User: The target is a putative uroporphyrin-III C-methyltransferase from Lactobacillales.

Target sequence: MTKIKLVRIYEHEQPAGYRILVDRLWPRGKSKKDANLDEWVKEIGPSTELRKWFNHDDTKYPEFRQKYIAELEHNPVTVSFVTRVKDELAKQDVLFLYGAKNKEHNQAVVLKEYVEQRL

Starting nanobody: QVQLQESGGGLVQAGGSLRLSCAASGSIVSKFPFGWYRQAPGKLRELVAAISPGDFEAYADSVKGRFTISRDNAKNTVYLQMNSLKAEDTAVYYCNADGRENGLLGEYWGQGTQVTVSS

The predicted pose of the binder on its target:
Amino acid sequence: MTKIKLVRIYEHEQPAGYRILVDRLWPRGKSKKDANLDEWVKEIGPSTELRKWFNHDDTKYPEFRQKYIAELEHNPVTVSFVTRVKDELAKQDVLFLYGAKNKEHNQAVVLKEYVEQRL
Amino acid sequence: QVQLQESGGGLVQAGGSLRLSCAASGSIVSKFPFGWYRQAPGKLRELVAAISPGDFEAYADSVKGRFTISRDNAKNTVYLQMNSLKAEDTAVYYCNADGRENGLLGEYWGQGTQVTVSS
């Protein structure tokens, strides 16, 4: 059974699957070849305003989660993103790639939860 | 301090082409991800195309196959080649550079250039 996996793009080992970068910013130091992406869906990431407010402050993570979910619900690309992920899961694992150091408190965690509820 | 200036907009017949340019002050085109956004009257601003410092290109579904983003680091300029233009492409087009999380400058927007596609 295929699944959505969260993968930090800087990890030495990268599992197989359809590789989607879900950060608004490009991972520092990565060439196109090294990143080896299938897609970069920049617009699914949290807004610049929300990122400025969060500023990597883990104490704000619960509120960040709520605000990002609200952004996803009003984001015009969300429906097509969920559909694309659903279609690709019929074929293979889908990897949500992200750059953040905190593997537990980042936007990709929220996005995976959001998408899984709508599969 | 960083300034972005768009040019190349105008009136064009459906099926025609335009090339937009975004000239950046400072040598940031090689360092920042750049994007083209557009906003039609009464609509939300949407991402059209983005290019990473690593040369990965991302496109909105509505423009795939018709638009191409590129950059020239020596000229410190990002381009949007728009082919097979449709009335739905009518909008103000904005250049965006977003490098804050790379330890560099923040987010920057140009003032916009009008593209009008007549049928």

Where is the site?

Reply: It spans target loops bearing Leu25, Trp26 and Trp40, and helices bearing Lys32, Lys42, Thr48 and Arg51. The binder's CDR1 and CDR2 meet the tryptophans, while CDR3 reaches Thr48 and Arg51. Numbering is sequential along each chain. All structures and binding effects here are computed, not measured.

User: What does p.Asp98Tyr + p.Asn102Glu do in the binder's CDR3?

Reply: It is predicted to diminish binding. Asp98 touches target Leu25, hydrogen-bonds to Thr48 and pairs with Arg51, while binder Asn102 has no consistent partner. The variant cannot be placed reliably. Losing the salt bridge may matter, but neither mutation is isolated.

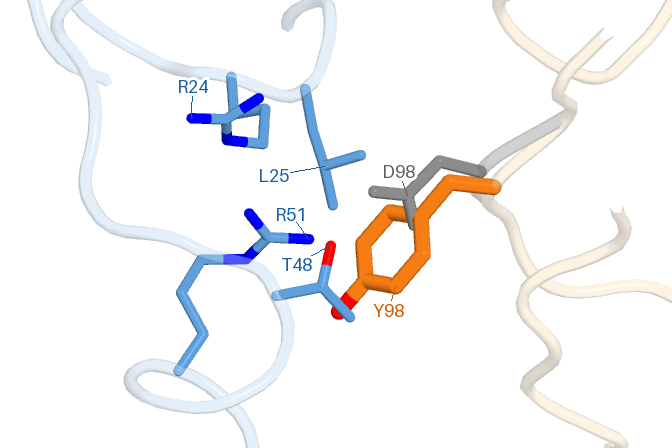
Binder p.Asp98Tyr is overlaid on the earlier pose near target Thr48 and Arg51, with the old side chain gray, the new orange and target residues blue. Each close-up shows one of several predicted models, with close polar atoms joined by dashes; the text counts only contacts that most of the models share.

User: And p.Ser52Met, in CDR2?

Reply: Predicted binding is weaker. Ser52 nestles against target Trp26 and Trp40. With methionine no dependable pose emerges, suggesting too little room.

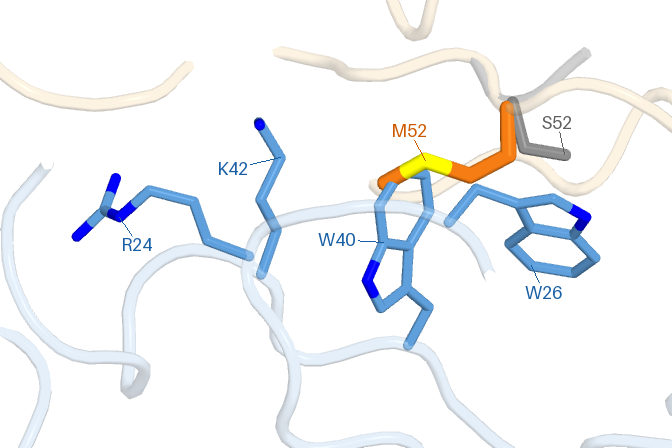
Binder p.Ser52Met is overlaid on the earlier pose beside target Trp26 and Trp40.

User: What about p.Gly103Pro, in CDR3?

Reply: It is less likely to bind, by the model. Gly103 makes no stable contact, yet the variant's placement is uncertain. Contacts don't explain this; proline may restrict the loop's shape.

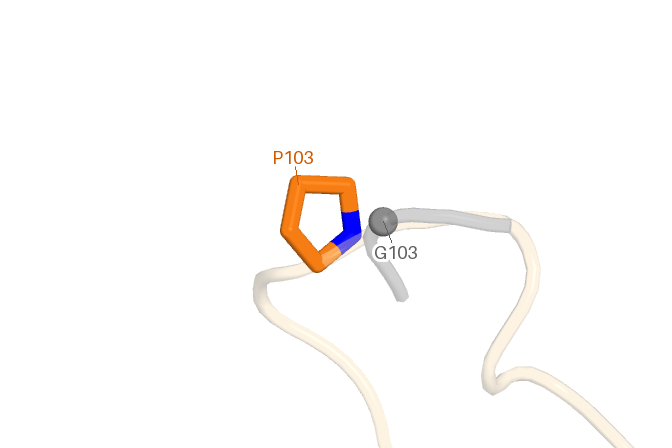
Binder p.Gly103Pro is shown with no target residue nearby.

User: And p.Pro53Arg, in CDR2?

Reply: This is predicted to diminish binding. Pro53 rests on target Trp26, whereas arginine yields no trustworthy pose. A long, positive side chain may suit this basic target loop poorly.

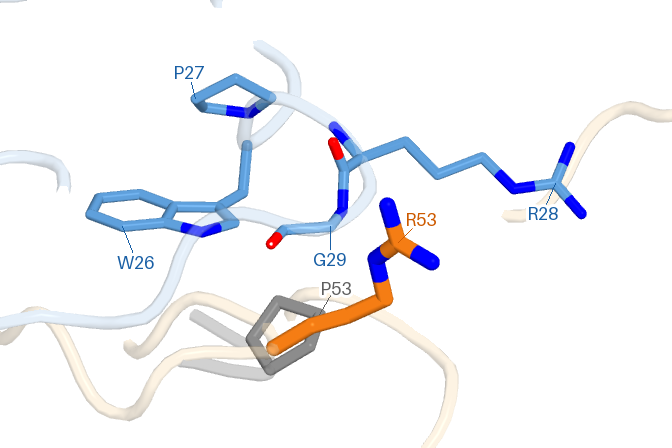
Binder p.Pro53Arg is overlaid on the earlier pose near target Trp26 and Arg28.

User: How does p.Ser52Ile fare?

Reply: Predicted binding is weaker, so the starting design remains the incumbent, the best so far. Serine's fit against target Trp26 and Trp40 gives way to an unresolved pose. Added hydrophobicity apparently cannot offset the bulk.

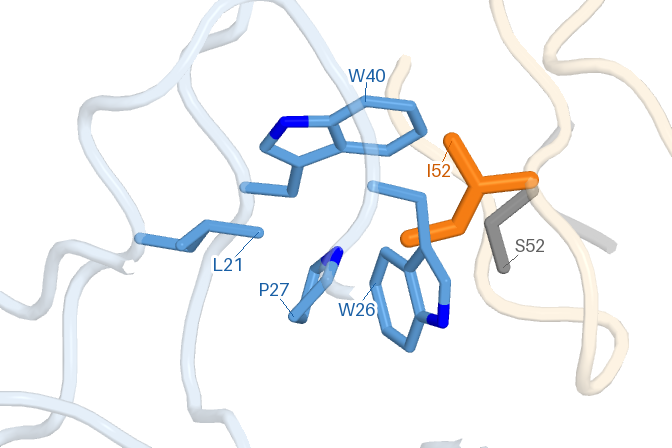
Binder p.Ser52Ile is overlaid on the earlier pose beside target Trp26 and Trp40.

User: What about p.Asp98Glu?

Reply: It is predicted to boost binding and is carried forward. Glutamate keeps aspartate's contacts with target Leu25, Thr48 and Arg51 and adds packing against Thr48. Binder Pro33 also gains contact with target Leu25. The extra methylene may let these surfaces settle together better.

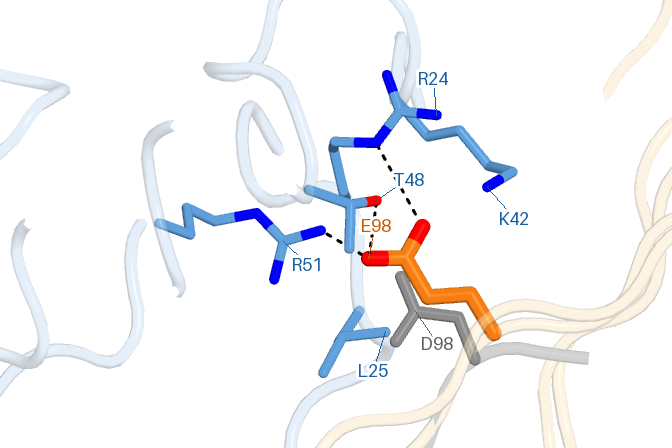
Binder p.Asp98Glu appears with target Leu25, Thr48 and Arg51.

User: And p.Asp55Tyr, in CDR2?

Reply: The variant is less likely to bind than the incumbent, by the model. Either residue only grazes target Lys32. Binder Ala50 and Ala58 lose their respective contacts with target Lys42 and Trp40, so the cost may be indirect.

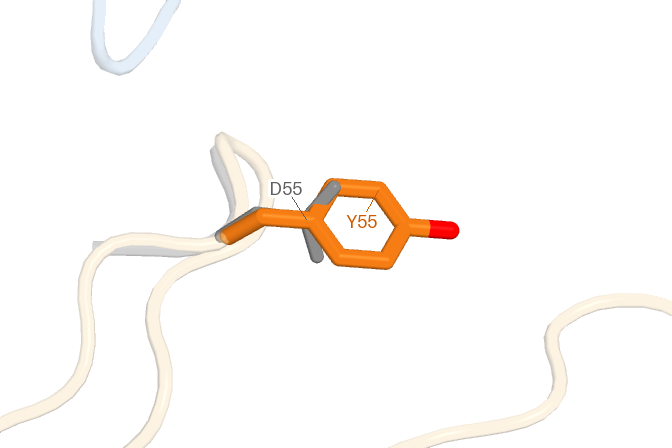
Binder p.Asp55Tyr is shown with no target residue close enough to draw.

User: What does p.Phe56Trp + p.Glu107Leu do?

Reply: Predicted binding is weaker. In CDR2, tryptophan keeps phenylalanine's contacts with target Trp26, Lys32, Leu37, Glu39 and Trp40, and adds Asp38. In CDR3, leucine lies against target Thr48 as glutamate does. Binder Ala58 loses its contact with target Trp40. Neither mutation can be blamed alone.

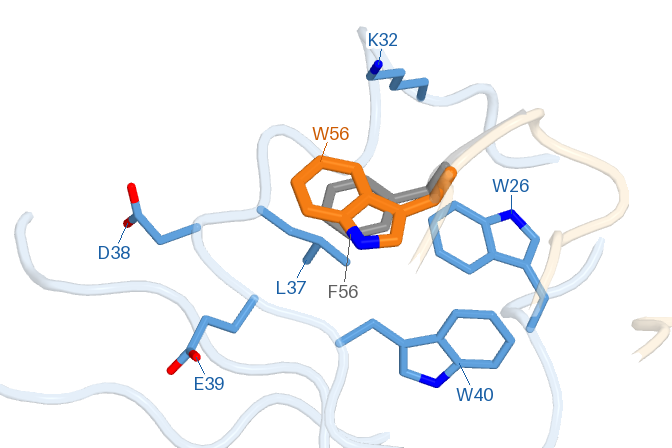
Binder p.Phe56Trp appears with target Trp26, Asp38 and Trp40.

User: And p.Pro33Asp, in CDR1?

Reply: It is predicted to boost binding greatly and becomes the incumbent. Aspartate retains proline's contacts with target Leu25 and Trp40, touches Trp26, hydrogen-bonds to its backbone and forms a salt bridge with Lys42. Proline's side chain can make neither polar bond, which may explain the gain. Elsewhere, binder Leu105 reaches target Leu25, while binder Ala50 and Glu98 lose packing against target Lys42 and Thr48, respectively.

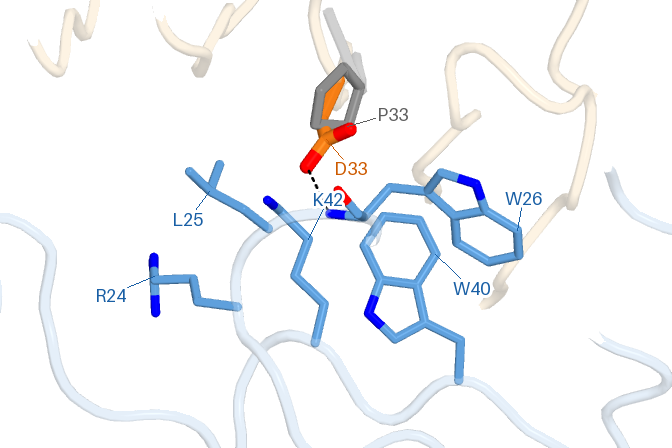
Binder p.Pro33Asp appears with target Trp26, Trp40 and Lys42.

User: How about p.Pro53Ser + p.Glu98Asn?

Reply: The pair is more likely to bind, by the model, and both mutations are kept. Ser53 only brushes target Trp26, where proline rests firmly. Asn98 keeps the target Leu25 contact and Thr48 hydrogen bond, but gives up Arg24 and the salt bridges that Glu98 by now makes with Lys42 and Arg51.

Binder Tyr37 and Glu107 gain hydrogen bonds to target Lys42 and Thr48, respectively. Binder Asp33 loses its salt bridge and, like Leu105, its contact with target Leu25. The new hydrogen bonds may compensate, but neither mutation earns separate credit.

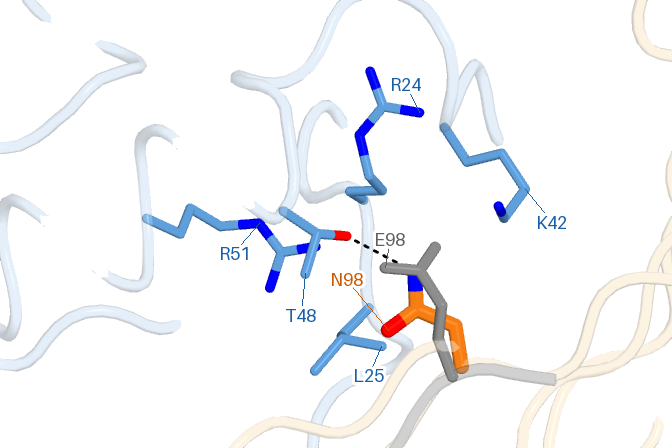
Binder p.Glu98Asn appears with target Lys42, Thr48 and Arg51.

User: What happens with p.Phe56Asp?

Reply: Predicted binding is far weaker. Phenylalanine lies among target Trp26, Lys32, Leu37, Glu39 and Trp40; aspartate holds on to none of them. The binder shifts, breaking its Tyr37 hydrogen bond to target Lys42 and its Asp61 salt bridge to target Arg84. A small, charged group probably cannot replace a ring in this largely nonpolar patch.

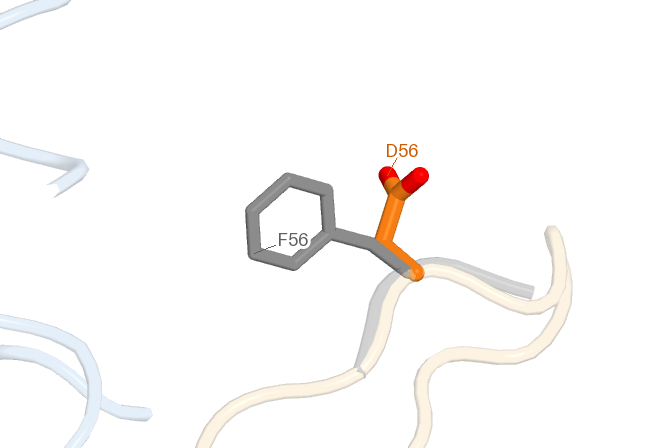
Binder p.Phe56Asp is shown with the old binder overlaid on the new pose and no target residues drawn.

User: And p.Leu105Phe, in CDR3?

Reply: Predicted binding is about unchanged, and the incumbent stays. Both residues lean on target Arg51 and Lys52. Phenylalanine also reaches Leu25, without evident benefit.

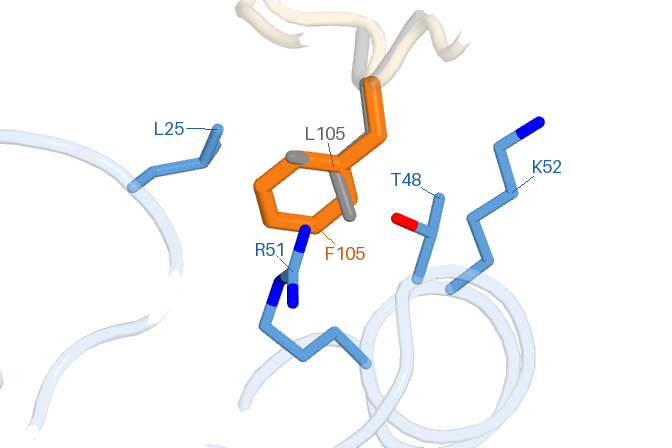
Binder p.Leu105Phe appears with target Leu25, Arg51 and Lys52.

User: What about p.Gly54Ala, in CDR2?

Reply: It is about as likely to bind, by the model, and is not kept. Glycine's backbone hydrogen bond with target Lys32 gives way to packing against Trp26 and Ser31, while binder Lys64 nears the target's similarly charged Arg84. These changes may cancel.

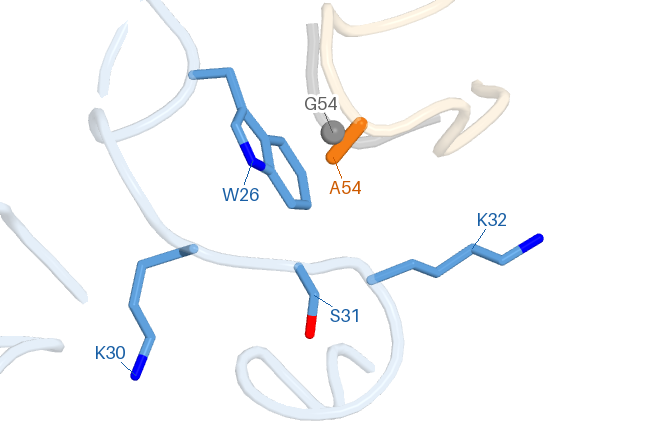
Binder p.Gly54Ala appears with target Trp26, Ser31 and Lys32.

User: And p.Asn98Asp?

Reply: Predicted binding is much the same, so Asn98 stays. Aspartate keeps the target Leu25 contact and trades the Thr48 hydrogen bond for salt bridges with Lys42 and Arg51. Binder Tyr37 loses its bond to target Lys42. In this background, charge at position 98 seems optional.

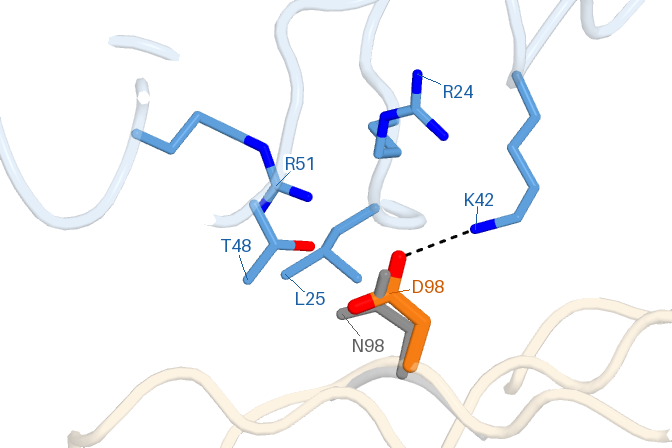
Binder p.Asn98Asp appears with target Lys42, Thr48 and Arg51.

User: How does p.Leu105Ala fare?

Reply: It leaves predicted binding about level and is not adopted. Leucine's contacts with target Arg51 and Lys52 shrink to a light touch on Lys52. Binder Arg100 now meets target Leu25 and hydrogen-bonds to the Trp26 backbone, possibly compensating.

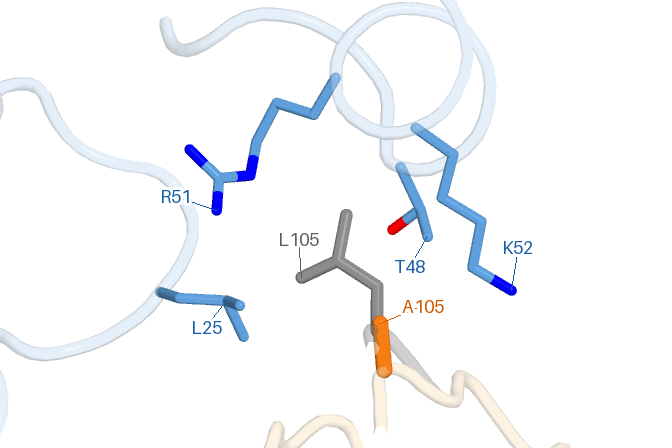
Binder p.Leu105Ala appears with target Leu25, Arg51 and Lys52.

User: What about p.Phe56Ile?

Reply: It is predicted to diminish binding sharply. Isoleucine still touches target Trp26, Lys32, Leu37 and Trp40, losing only Glu39. That hardly explains so large a drop; a flat aromatic ring probably fits the tryptophans better than a branched chain.

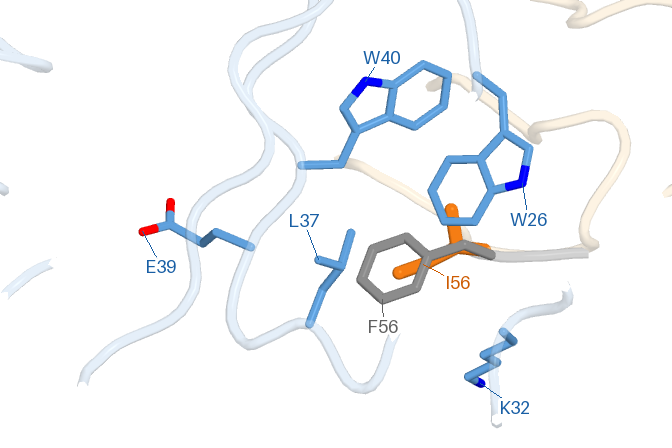
Binder p.Phe56Ile appears with target Trp26, Glu39 and Trp40.

User: And p.Ser52Leu?

Reply: Predicted binding is far weaker. Serine tucks against target Trp26 and Trp40, while leucine leaves no credible pose. As with methionine and isoleucine, crowding is a likely cause.

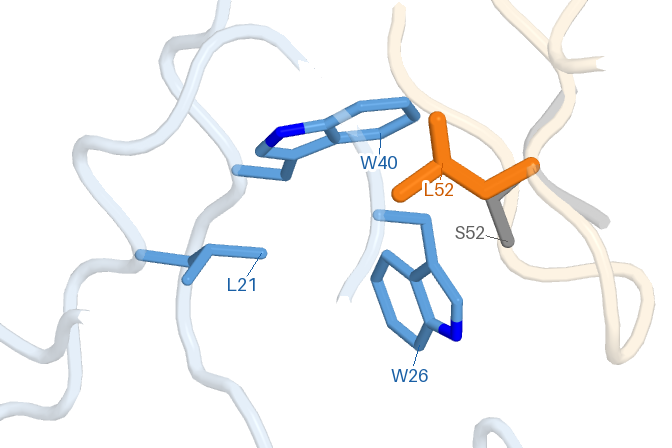
Binder p.Ser52Leu is overlaid on the earlier pose beside target Trp26 and Trp40.

User: What does p.Asp33Gln + p.Ser52Thr do?

Reply: The variant is far less likely to bind, by the model. Both incumbent residues touch target Trp26 and Trp40, and the aspartate bonds to the Trp26 backbone. Their replacements give no reliable placement. Both add bulk around the same tryptophans and one removes a charge, but their effects cannot be separated.

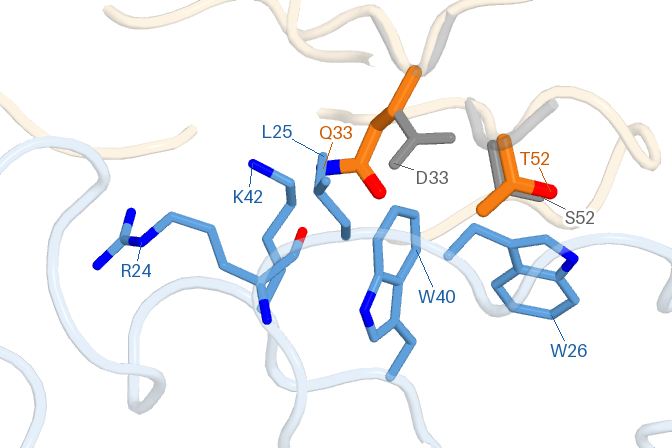
Binder p.Asp33Gln + p.Ser52Thr is overlaid on the earlier pose near target Trp26, Trp40 and Lys42.

User: And p.Ala58Ile, in CDR2?

Reply: Predicted binding is essentially unchanged, so the incumbent stands. Alanine skims target Trp40, whereas isoleucine presses against Trp40 and Lys42. Binder Asp61 loses its salt bridge with target Arg84, perhaps offsetting the added packing.

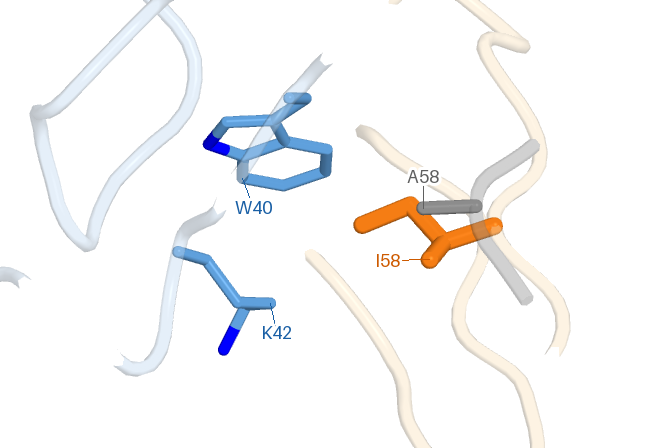
Binder p.Ala58Ile appears with target Trp40 and Lys42.

User: Which design is best overall?

Reply: It is the one carrying p.Pro33Asp + p.Pro53Ser + p.Asp98Asn relative to the start. Its predicted binding is far stronger than the starting design's, and its interface is modelled with confidence.

Final nanobody: QVQLQESGGGLVQAGGSLRLSCAASGSIVSKFDFGWYRQAPGKLRELVAAISSGDFEAYADSVKGRFTISRDNAKNTVYLQMNSLKAEDTAVYYCNANGRENGLLGEYWGQGTQVTVSS

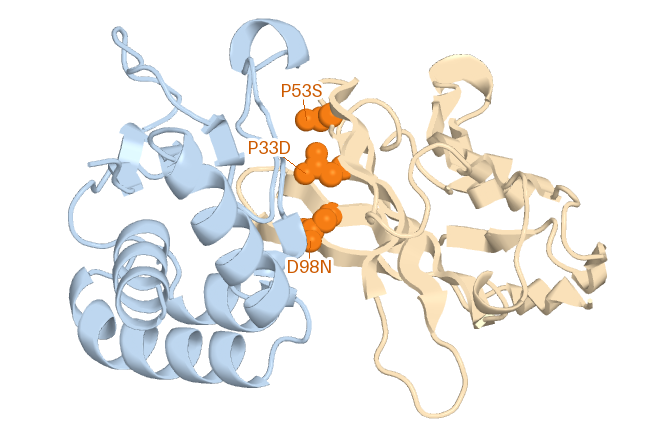
The final complex shows the target in pale blue and the binder in pale orange, with side chains that differ from the start as orange spheres.

User: What does this target want from a binder?

Reply: The predictions favor a close fit around target Trp26 and Trp40. The binder supplies it with an aromatic Phe56, a small Ser52 and an Asp33 that hydrogen-bonds to the target's Trp26 backbone.

At binder position 98, they favor a polar side chain beside target Leu25 and Thr48. Glutamate beats aspartate in the starting background, while asparagine and aspartate are comparable alongside binder Asp33 and Ser53. Further modelled support comes from binder Glu107 at target Thr48, framework Tyr37 and Leu47 at target Lys42 and Glu43, and framework Asp61 at target Arg84. Binder positions 54, 58 and 105 tolerate the replacements tried, without gain.

The predictions argue against bulky residues at binder position 52, aspartate or isoleucine at 56, arginine at 53, tyrosine at 55 and proline at 103. Extra contacts or salt bridges alone do not ensure stronger predicted binding.